# Changing a minibinder against the repressor ArsD

Our target was the arsenical resistance operon transcriptional repressor ArsD, from a Candidatus Bathyarchaeota archaeon.

Target sequence: MKVELILENPMAGGCGCSVSMSDRMALMKQVREQAQVWEKVKKGNKGHEYTRSVLTDQGPEHAKAALEAGSLLPLVFLDSELVHSGSYPSVGVFVDLLNGREQNT

Starting binder: PELEPWEKEFFSYEAREAARELIRRLRRRARGELSEEELEETERMERMFREIYHDLTGWIEDPEVKRILDEAYRLVEEAAA

A model of the two together, with the target as the first chain:
């Protein structure tokens, strides 16, 4: 099964804005935690094809269609079907999404 | 470590900026230039930096950024002594 996670680029907009050090540290911790969640899901649920990327204008058509339909980043697709949007899923939520699709194999 | 290229770029930029600002704050503290509010904020920043430092040094490949991180960490550890 193809598992796709598409994110908003945290560096989008070429931000040269001054942010507080507290905000900068919090963002780094968030990105670290999100990467750790992804790794735990991949290691606990082998046998799938995993892709994690940031949205670009060269992104897949199904991502563009979901955004045009009003879905919000992050987006999760299983075999190009939107199954989750609007938040970064926890390990438990990811596993539930994967288990809901296993009956199709 | 399976960081994507965009994550490596993100951490290199953000970690450099955070460490440079922390160094400036710690030097101002050593000169007695921080307000009471700034002292409390700086202590929070030091704790947050200690939590993430070892992960950052494992992810960041740029030796210049590593040197800045190491300087900041050294100053943080000195203050705790």
């Amino acid at each position: 099964m193809k598992v796709e996670l598409i994110l908003e680029n945290p560096m989008a907009g070429g931000c040269g804005c001054s942010v507080s050090m507290s905000d900068r540290m919090a963002l780094m911790k968030q990105v670290r935690e999100q990467a750790q969640v992804w790794e735990k899901v991949k290691k606990g649920n082998k046998g799938h094809e995993y892709t994690r990327s940031v949205l670009t204008d060269q992104g897949p058509e199904h991502a563009k269609a979901a955004l045009e339909a009003g879905s919000l980043l992050p987006l999760v697709f299983l075999d190009s079907e939107l199954v989750h949007s609007g938040s970064y899923p926890s390990v438990g939520v990811f596993v539930d999404l994967l288990n809901g699709r296993e009956q199709n194999t | 470590p399976e960081l994507e290229p965009w994550e490596k770029e993100f951490f290199s930029y953000e970690a450099r900026e955070a460490a440079r600002e922390l160094i400036r704050r710690l030097r101002r503290r050593a000169r007695g230039e921080l307000s009471e509010e700034e002292l409390e904020e700086t202590e929070r920043m030091e704790r947050m930096f200690r939590e993430i430092y070892h992960d950052l040094t494992g992810w960041i490949e740029d030796p210049e950024v590593k040197r800045i991180l190491d300087e900041a960490y050294r100053l943080v550890e000195e203050a705790a002594a």

Every structure and every effect on binding that follows was predicted by computer, and none was measured.

## Glu2Asp and Met45Tyr

All told, the Glu2Asp and Met45Tyr mutant was predicted to bind about as well as the starting design, which remained our template. Binder position 2, in the opening loop, only grazed the target with either acid. In the second helix, methionine had rested against the target's Met21, and tyrosine kept that contact while also reaching Ser22. The ring apparently fitted, but the pair brought no net gain.

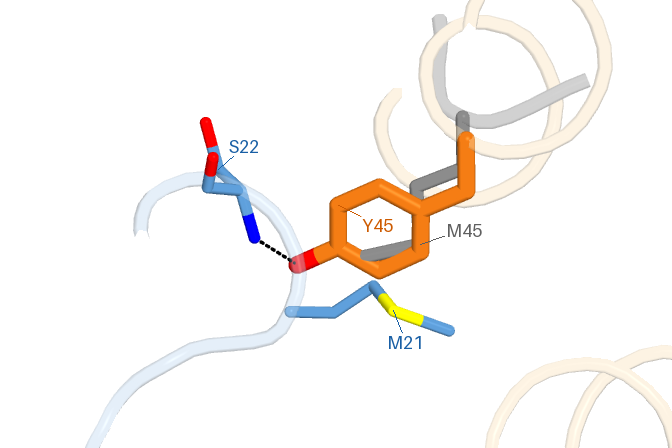
Met45Tyr beside the target's Met21 and Ser22, with the old side chain in gray, the new one in orange and target residues in blue. Only one of the repeated predictions is pictured each time, with dashes for its possible hydrogen bonds; the discussion ignores those that don't recur across predictions.

## Phe10Met and Tyr13Ile

With Phe10Met and Tyr13Ile, predicted engagement with the target faded, and we kept the template. Phe10, in the binder's first helix, had covered a hydrophobic patch formed by the target's Pro10, Met11, Leu27, Met28 and Val31. Methionine held on to just Met11 and Val31. Ile13 sat closer against that same Met11 than tyrosine had, but this probably could not make up for losing a broad ring.

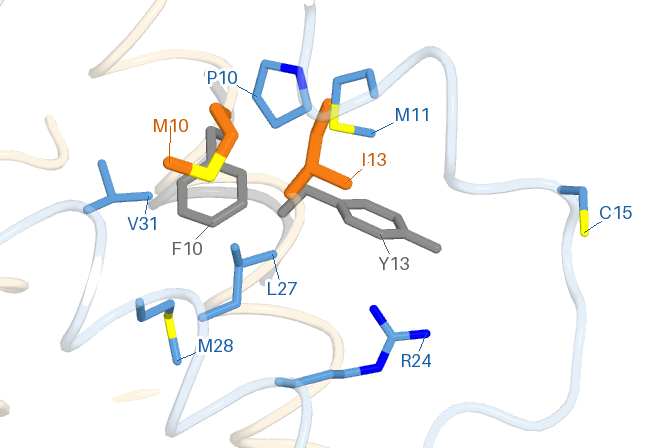
Phe10Met and Tyr13Ile, with target residues including Pro10, Met11, Leu27, Met28 and Val31.

## Glu4Trp

Next came Glu4Trp, and the predicted hold on the target was looser. This loop glutamate had only brushed the target's Arg52, and the mutant could not be placed reliably, so contacts tell us little. An acid near that arginine may have been useful even at a distance. The template stood.

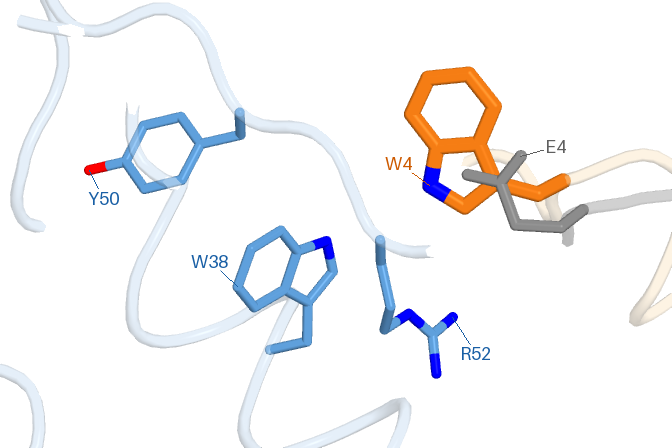
Glu4Trp, with the target's Trp38, Tyr50 and Arg52.

## Glu7Ala and Glu17Arg

Our model suggested that Glu7Ala with Glu17Arg greatly enhanced recognition of the target, and this mutant became the template. Both changes, in the first helix, look unpromising on paper. Ala7 gave up a salt bridge to the target's Arg52, and Arg17 put a positive charge near the target's Arg24.

But look at the neighbors. The binder's Glu4 took over the salt bridge, and its Trp6 also settled against Arg52. Shortening residue 7 may have allowed a better arrangement around that arginine, although we cannot divide the credit between the changes.

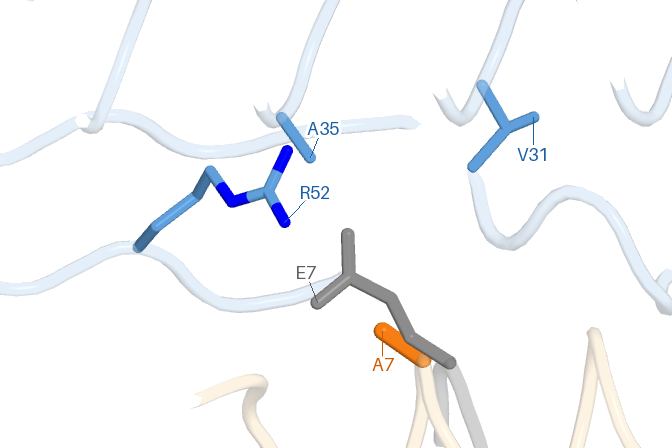
Glu7Ala, with the target's Val31, Ala35 and Arg52.

## Glu4Gln and Ala7Met

The Glu4Gln and Ala7Met mutant was predicted to bind far more weakly, and we dropped it. Glutamine made a hydrogen bond to the backbone of the target's Arg52 but, being neutral, could not keep the salt bridge. Met7 only skimmed the target's Val31, Ala35 and Arg52. The missing charge is a plausible cause, though the added bulk could also have mattered.

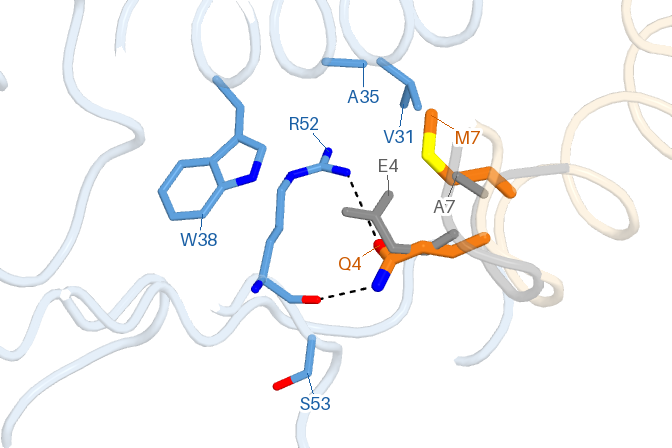
Glu4Gln and Ala7Met, with the target's Val31, Ala35, Trp38, Arg52 and Ser53.

## Glu14Asp

With Glu14Asp, modelled engagement fell sharply, so glutamate stayed. Both acids, on the first helix, formed a salt bridge with the target's Arg24 and touched its Met28, so the local contacts do not explain the drop. Farther off, the binder's Glu41 slipped from target Ser22, and its Ile52 traded target Arg32 for Lys29. Perhaps reaching the arginine with a shorter side chain shifted the whole binder.

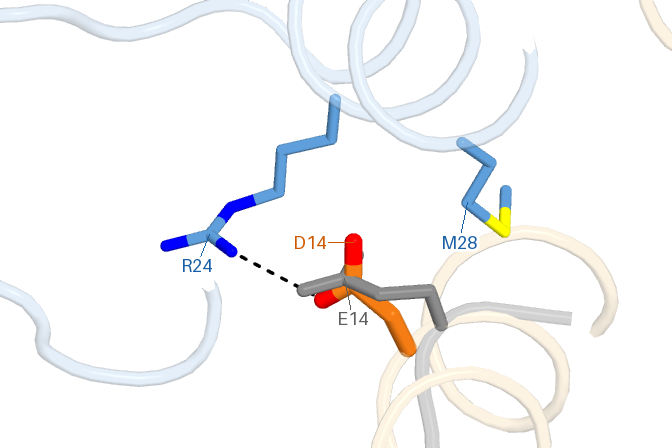
Glu14Asp, with the target's Arg24 and Met28.

## Pro1Ser

For Pro1Ser, the computed hold was tighter, and we carried the change forward. Proline, at the very tip of the binder, had made no lasting contact. Serine formed a hydrogen bond to the target's Lys42, and in later models to Glu39. A small polar residue seems to have suited this charged edge of the site.

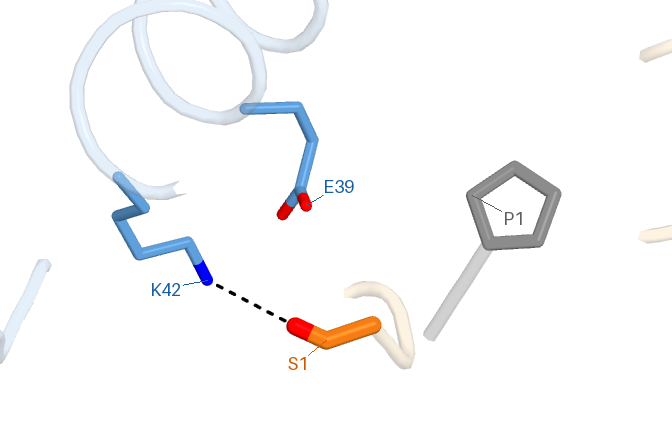
Pro1Ser, with the old binder laid onto the new pose and the target's Glu39 and Lys42 drawn.

## Ala15Glu

Our model suggested that Ala15Glu severely hindered recognition, and the template was unchanged. Alanine, in the first helix, had lain just within reach of the target's Met28. The mutant gave no trustworthy structure, but a longer, charged side chain would plausibly be hard to accommodate beside that hydrophobic residue.

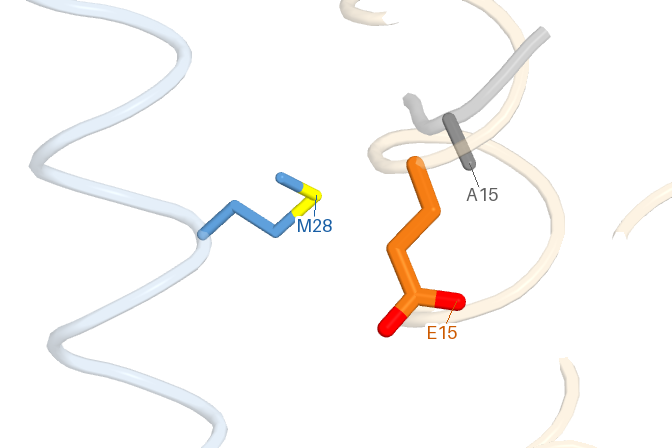
Ala15Glu, with the target's Met28.

## Ile52Leu

All told, the Ile52Leu mutant was predicted to bind more strongly, and it became the template. From the binder's second helix, isoleucine had leaned on the target's Met28 and Arg32. Leucine kept both and added Lys29. Remember that lysine and arginine have long hydrocarbon stems, and moving the branch one carbon outward may have fitted those stems better.

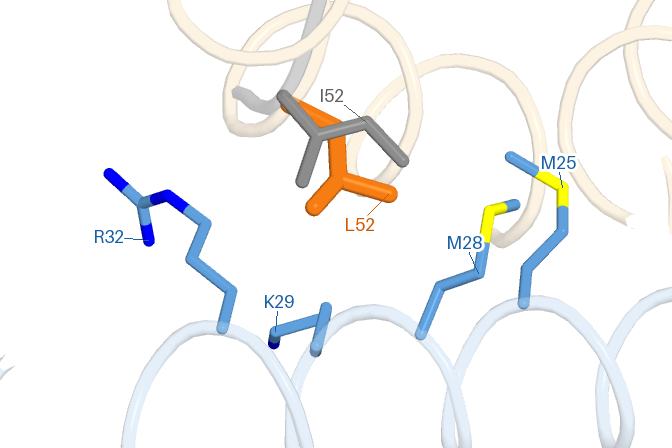
Ile52Leu, with the target's Met25, Met28, Lys29 and Arg32.

## Phe10Val and Glu14Lys

With Phe10Val and Glu14Lys, predicted engagement faded badly, and neither change was kept. No dependable pose emerged, so we can only reason from what was removed. Valine is much smaller than the ring that covered the target's hydrophobic patch, and lysine reversed the charge that paired with the target's Arg24. Either could have been enough.

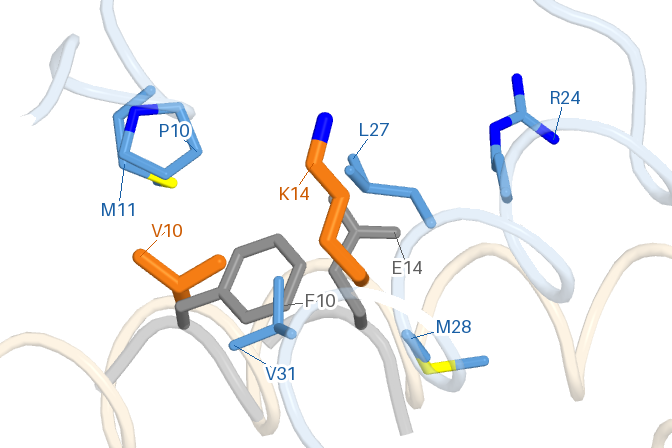
Phe10Val and Glu14Lys, with the target's Pro10, Met11, Arg24, Leu27, Met28 and Val31.

## Glu21Ile

Then came Glu21Ile, and the predicted hold was about the same, so the template stayed. Glutamate and isoleucine both lay against the target's Met21, which the binder's Arg17 now touched too. You might expect a hydrophobic residue to suit methionine better, but at this spot on the first helix the glutamate's stem apparently served as well.

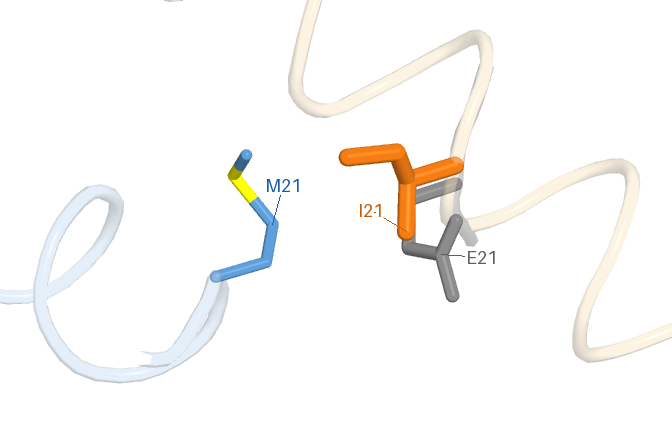
Glu21Ile, with the target's Met21.

## Leu52Tyr

Our model suggested that Leu52Tyr greatly hindered recognition, and we retained leucine. Tyrosine kept the target's Lys29 and reached Met25, but let go of Met28 and Arg32. The binder's Met48 also lost target Ser22 and Ala26. The ring was probably too large for a space that suited leucine, and so displaced its neighbors.

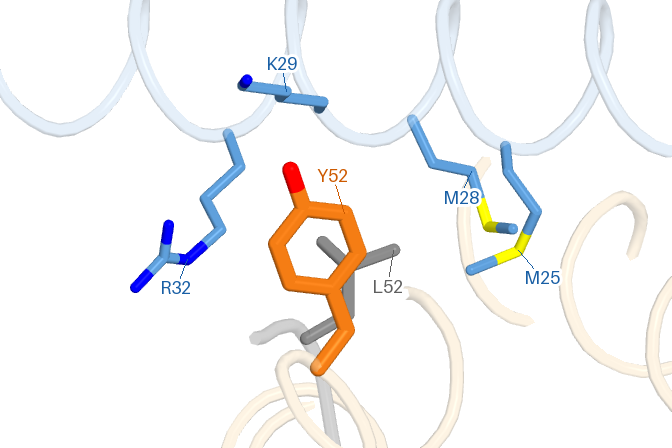
Leu52Tyr, with the target's Met25, Met28, Lys29 and Arg32.

## Phe10Met and Leu56Asn

The Phe10Met and Leu56Asn mutant was predicted to bind far more weakly, and we set it aside. Methionine again covered less of the target's patch, this time missing Leu27 and Met28. In the second helix, Leu56 had been at the fringe of that same Met28, whereas asparagine only brushed target Arg32. Both changes thus took hydrophobic cover from Met28, which may explain their joint cost.

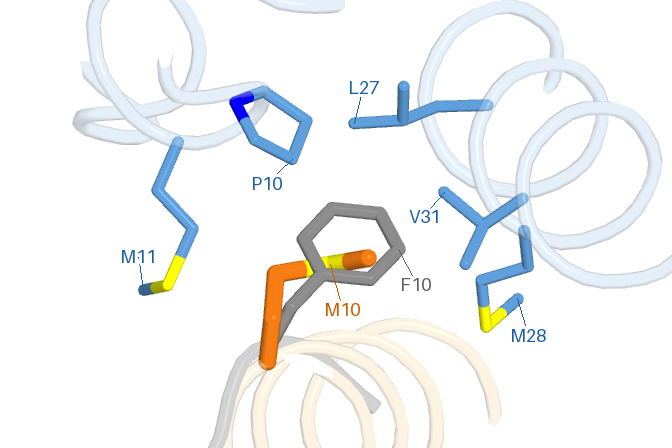
Phe10Met, with the target's Pro10, Met11, Leu27, Met28 and Val31.

## Leu3Ala and Ala18Leu

With Leu3Ala and Ala18Leu, modelled engagement dropped steeply, and the template stood. Trimming loop residue 3 removed glancing contacts with the target's Ala35 and Arg52. Leu18, in the first helix, added target Met28 to alanine's contacts with Met21 and Met25. Yet the binder's Glu41 and Met45 drew away from target Ser22, so the extra bulk may have lifted the second helix.

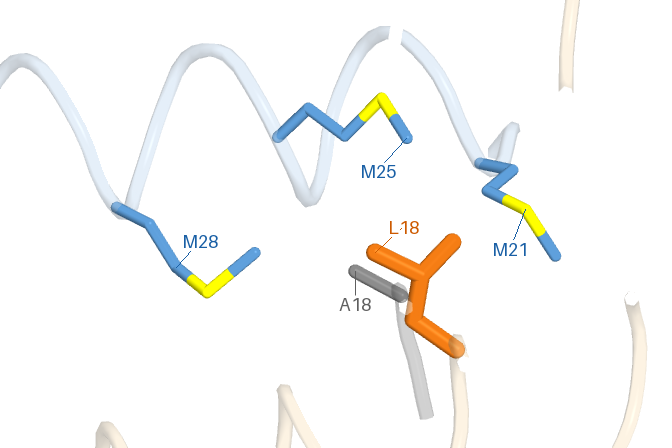
Ala18Leu, with the target's Met21, Met25 and Met28.

## Met45His and Glu51Tyr

For Met45His with Glu51Tyr, both in the second helix, the computed hold was looser, and we kept neither. Histidine preserved methionine's contacts with the target's Met21, Ser22 and Met25. Tyr51 traded a salt bridge with target Lys29 for a hydrogen bond and packing with Arg32, while the binder's Glu41 and Met48 left target Ser22. The lost charge pair is a reasonable suspect, but was not tested alone.

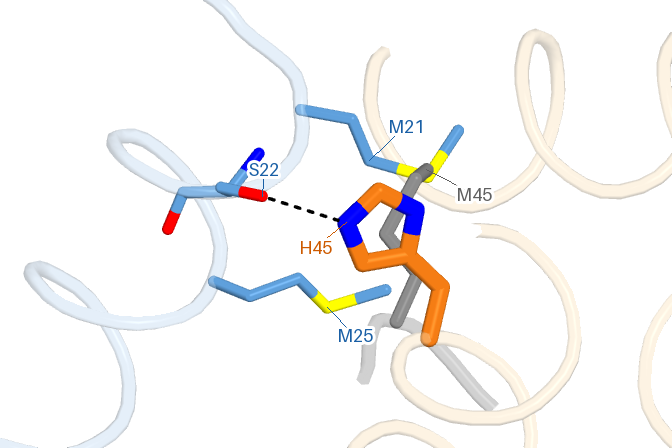
Met45His, with the target's Met21, Ser22 and Met25.

## Glu4Leu

Our model suggested that Glu4Leu strongly hindered recognition, so glutamate remained. We obtained no reliable pose, but leucine cannot form the template's salt bridge with the target's Arg52. Together with the tryptophan and glutamine mutants, this pointed to a need for negative charge here.

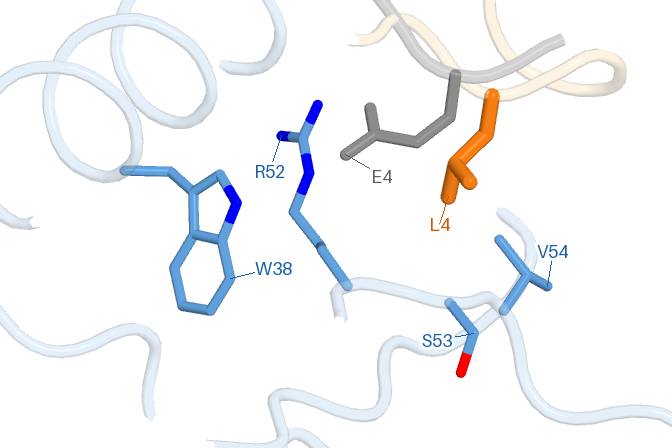
Glu4Leu, with the target's Trp38, Arg52, Ser53 and Val54.

## Leu56Arg

All told, the Leu56Arg mutant was predicted to bind far more weakly, and we discarded it. Leucine had only grazed the target's Met28, and arginine found no steady partner. The binder's Leu52 also lost target Lys29 and Arg32. Like the asparagine mutant, this suggested that Leu56 supports the hydrophobic packing around it, and a positive charge near those basic residues may have added to the cost.

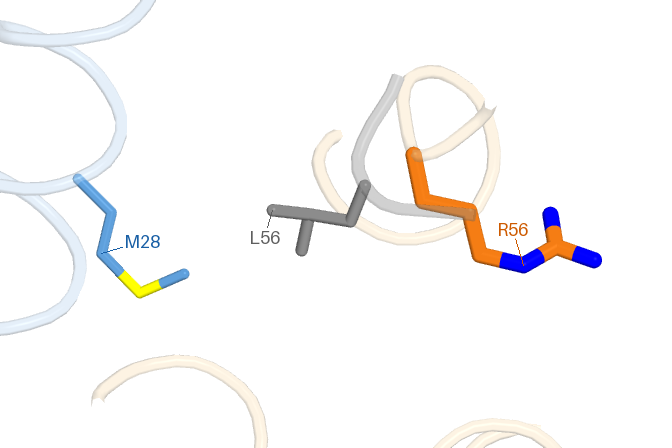
Leu56Arg, with the target's Met28.

## Phe11Tyr and Ala18Gly

With Phe11Tyr and Ala18Gly, both in the first helix, predicted engagement weakened greatly, and the template stayed. Tyrosine kept the target's Met28 and Val31, but swapped packing against Arg32 for a hydrogen bond to its backbone. Glycine all but lost the target's Met21 and Met25, and it tends to destabilize helices. Either change could have been responsible.

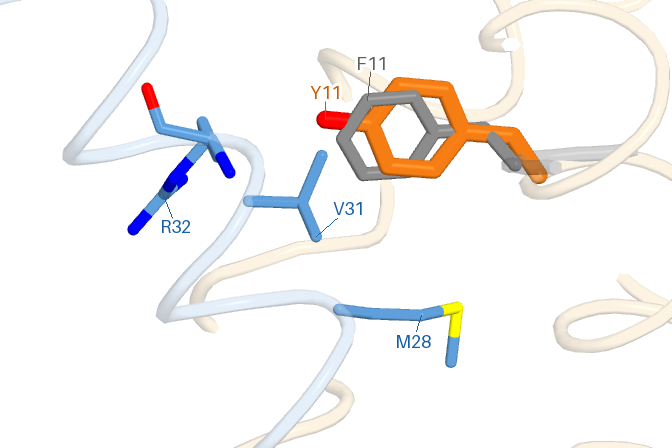
Phe11Tyr, with the target's Met28, Val31 and Arg32.

## The resulting design and what ArsD asks of a binder

The best design carried Pro1Ser, Glu7Ala, Glu17Arg and Ile52Leu. It was predicted to bind far better than the starting design, with a confidently modelled interface.

Final binder: SELEPWAKEFFSYEARRAARELIRRLRRRARGELSEEELEETERMERMFRELYHDLTGWIEDPEVKRILDEAYRLVEEAAA

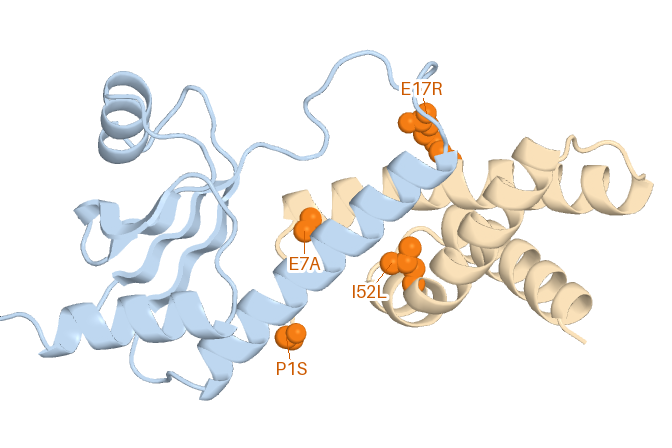
The whole final complex, with the target in pale blue, the binder in pale orange and side chains that differ from the start as orange spheres.

So what did the predictions favor? At the center, they favored hydrophobic side chains of the right size. The binder's Phe10 and Phe11 covered the target's Met28 and Val31, and its Trp6 lay across target Leu7, Pro10, Arg52 and Val54. Binder Met45, Met48 and Phe49 gathered around target Met25. Leucine did best of the residues tried at binder position 52, and was also preferred at 56.

Around that center, they favored acids facing the target's basic residues: Glu4 with target Arg52, the full length of Glu14 with Arg24, and probably Glu51 with Lys29. The binder's Asp55 paired with target Arg32 but was never varied. Serine suited binder position 1, and alanine was favored at 7, 15 and 18, although 7 and 18 were only changed alongside other positions.

The predictions argued against removing the acid at binder position 4, shortening it at 14, placing a charge at 15 or 56, putting a bulky ring at 52 and, less certainly, giving up the ring at 10.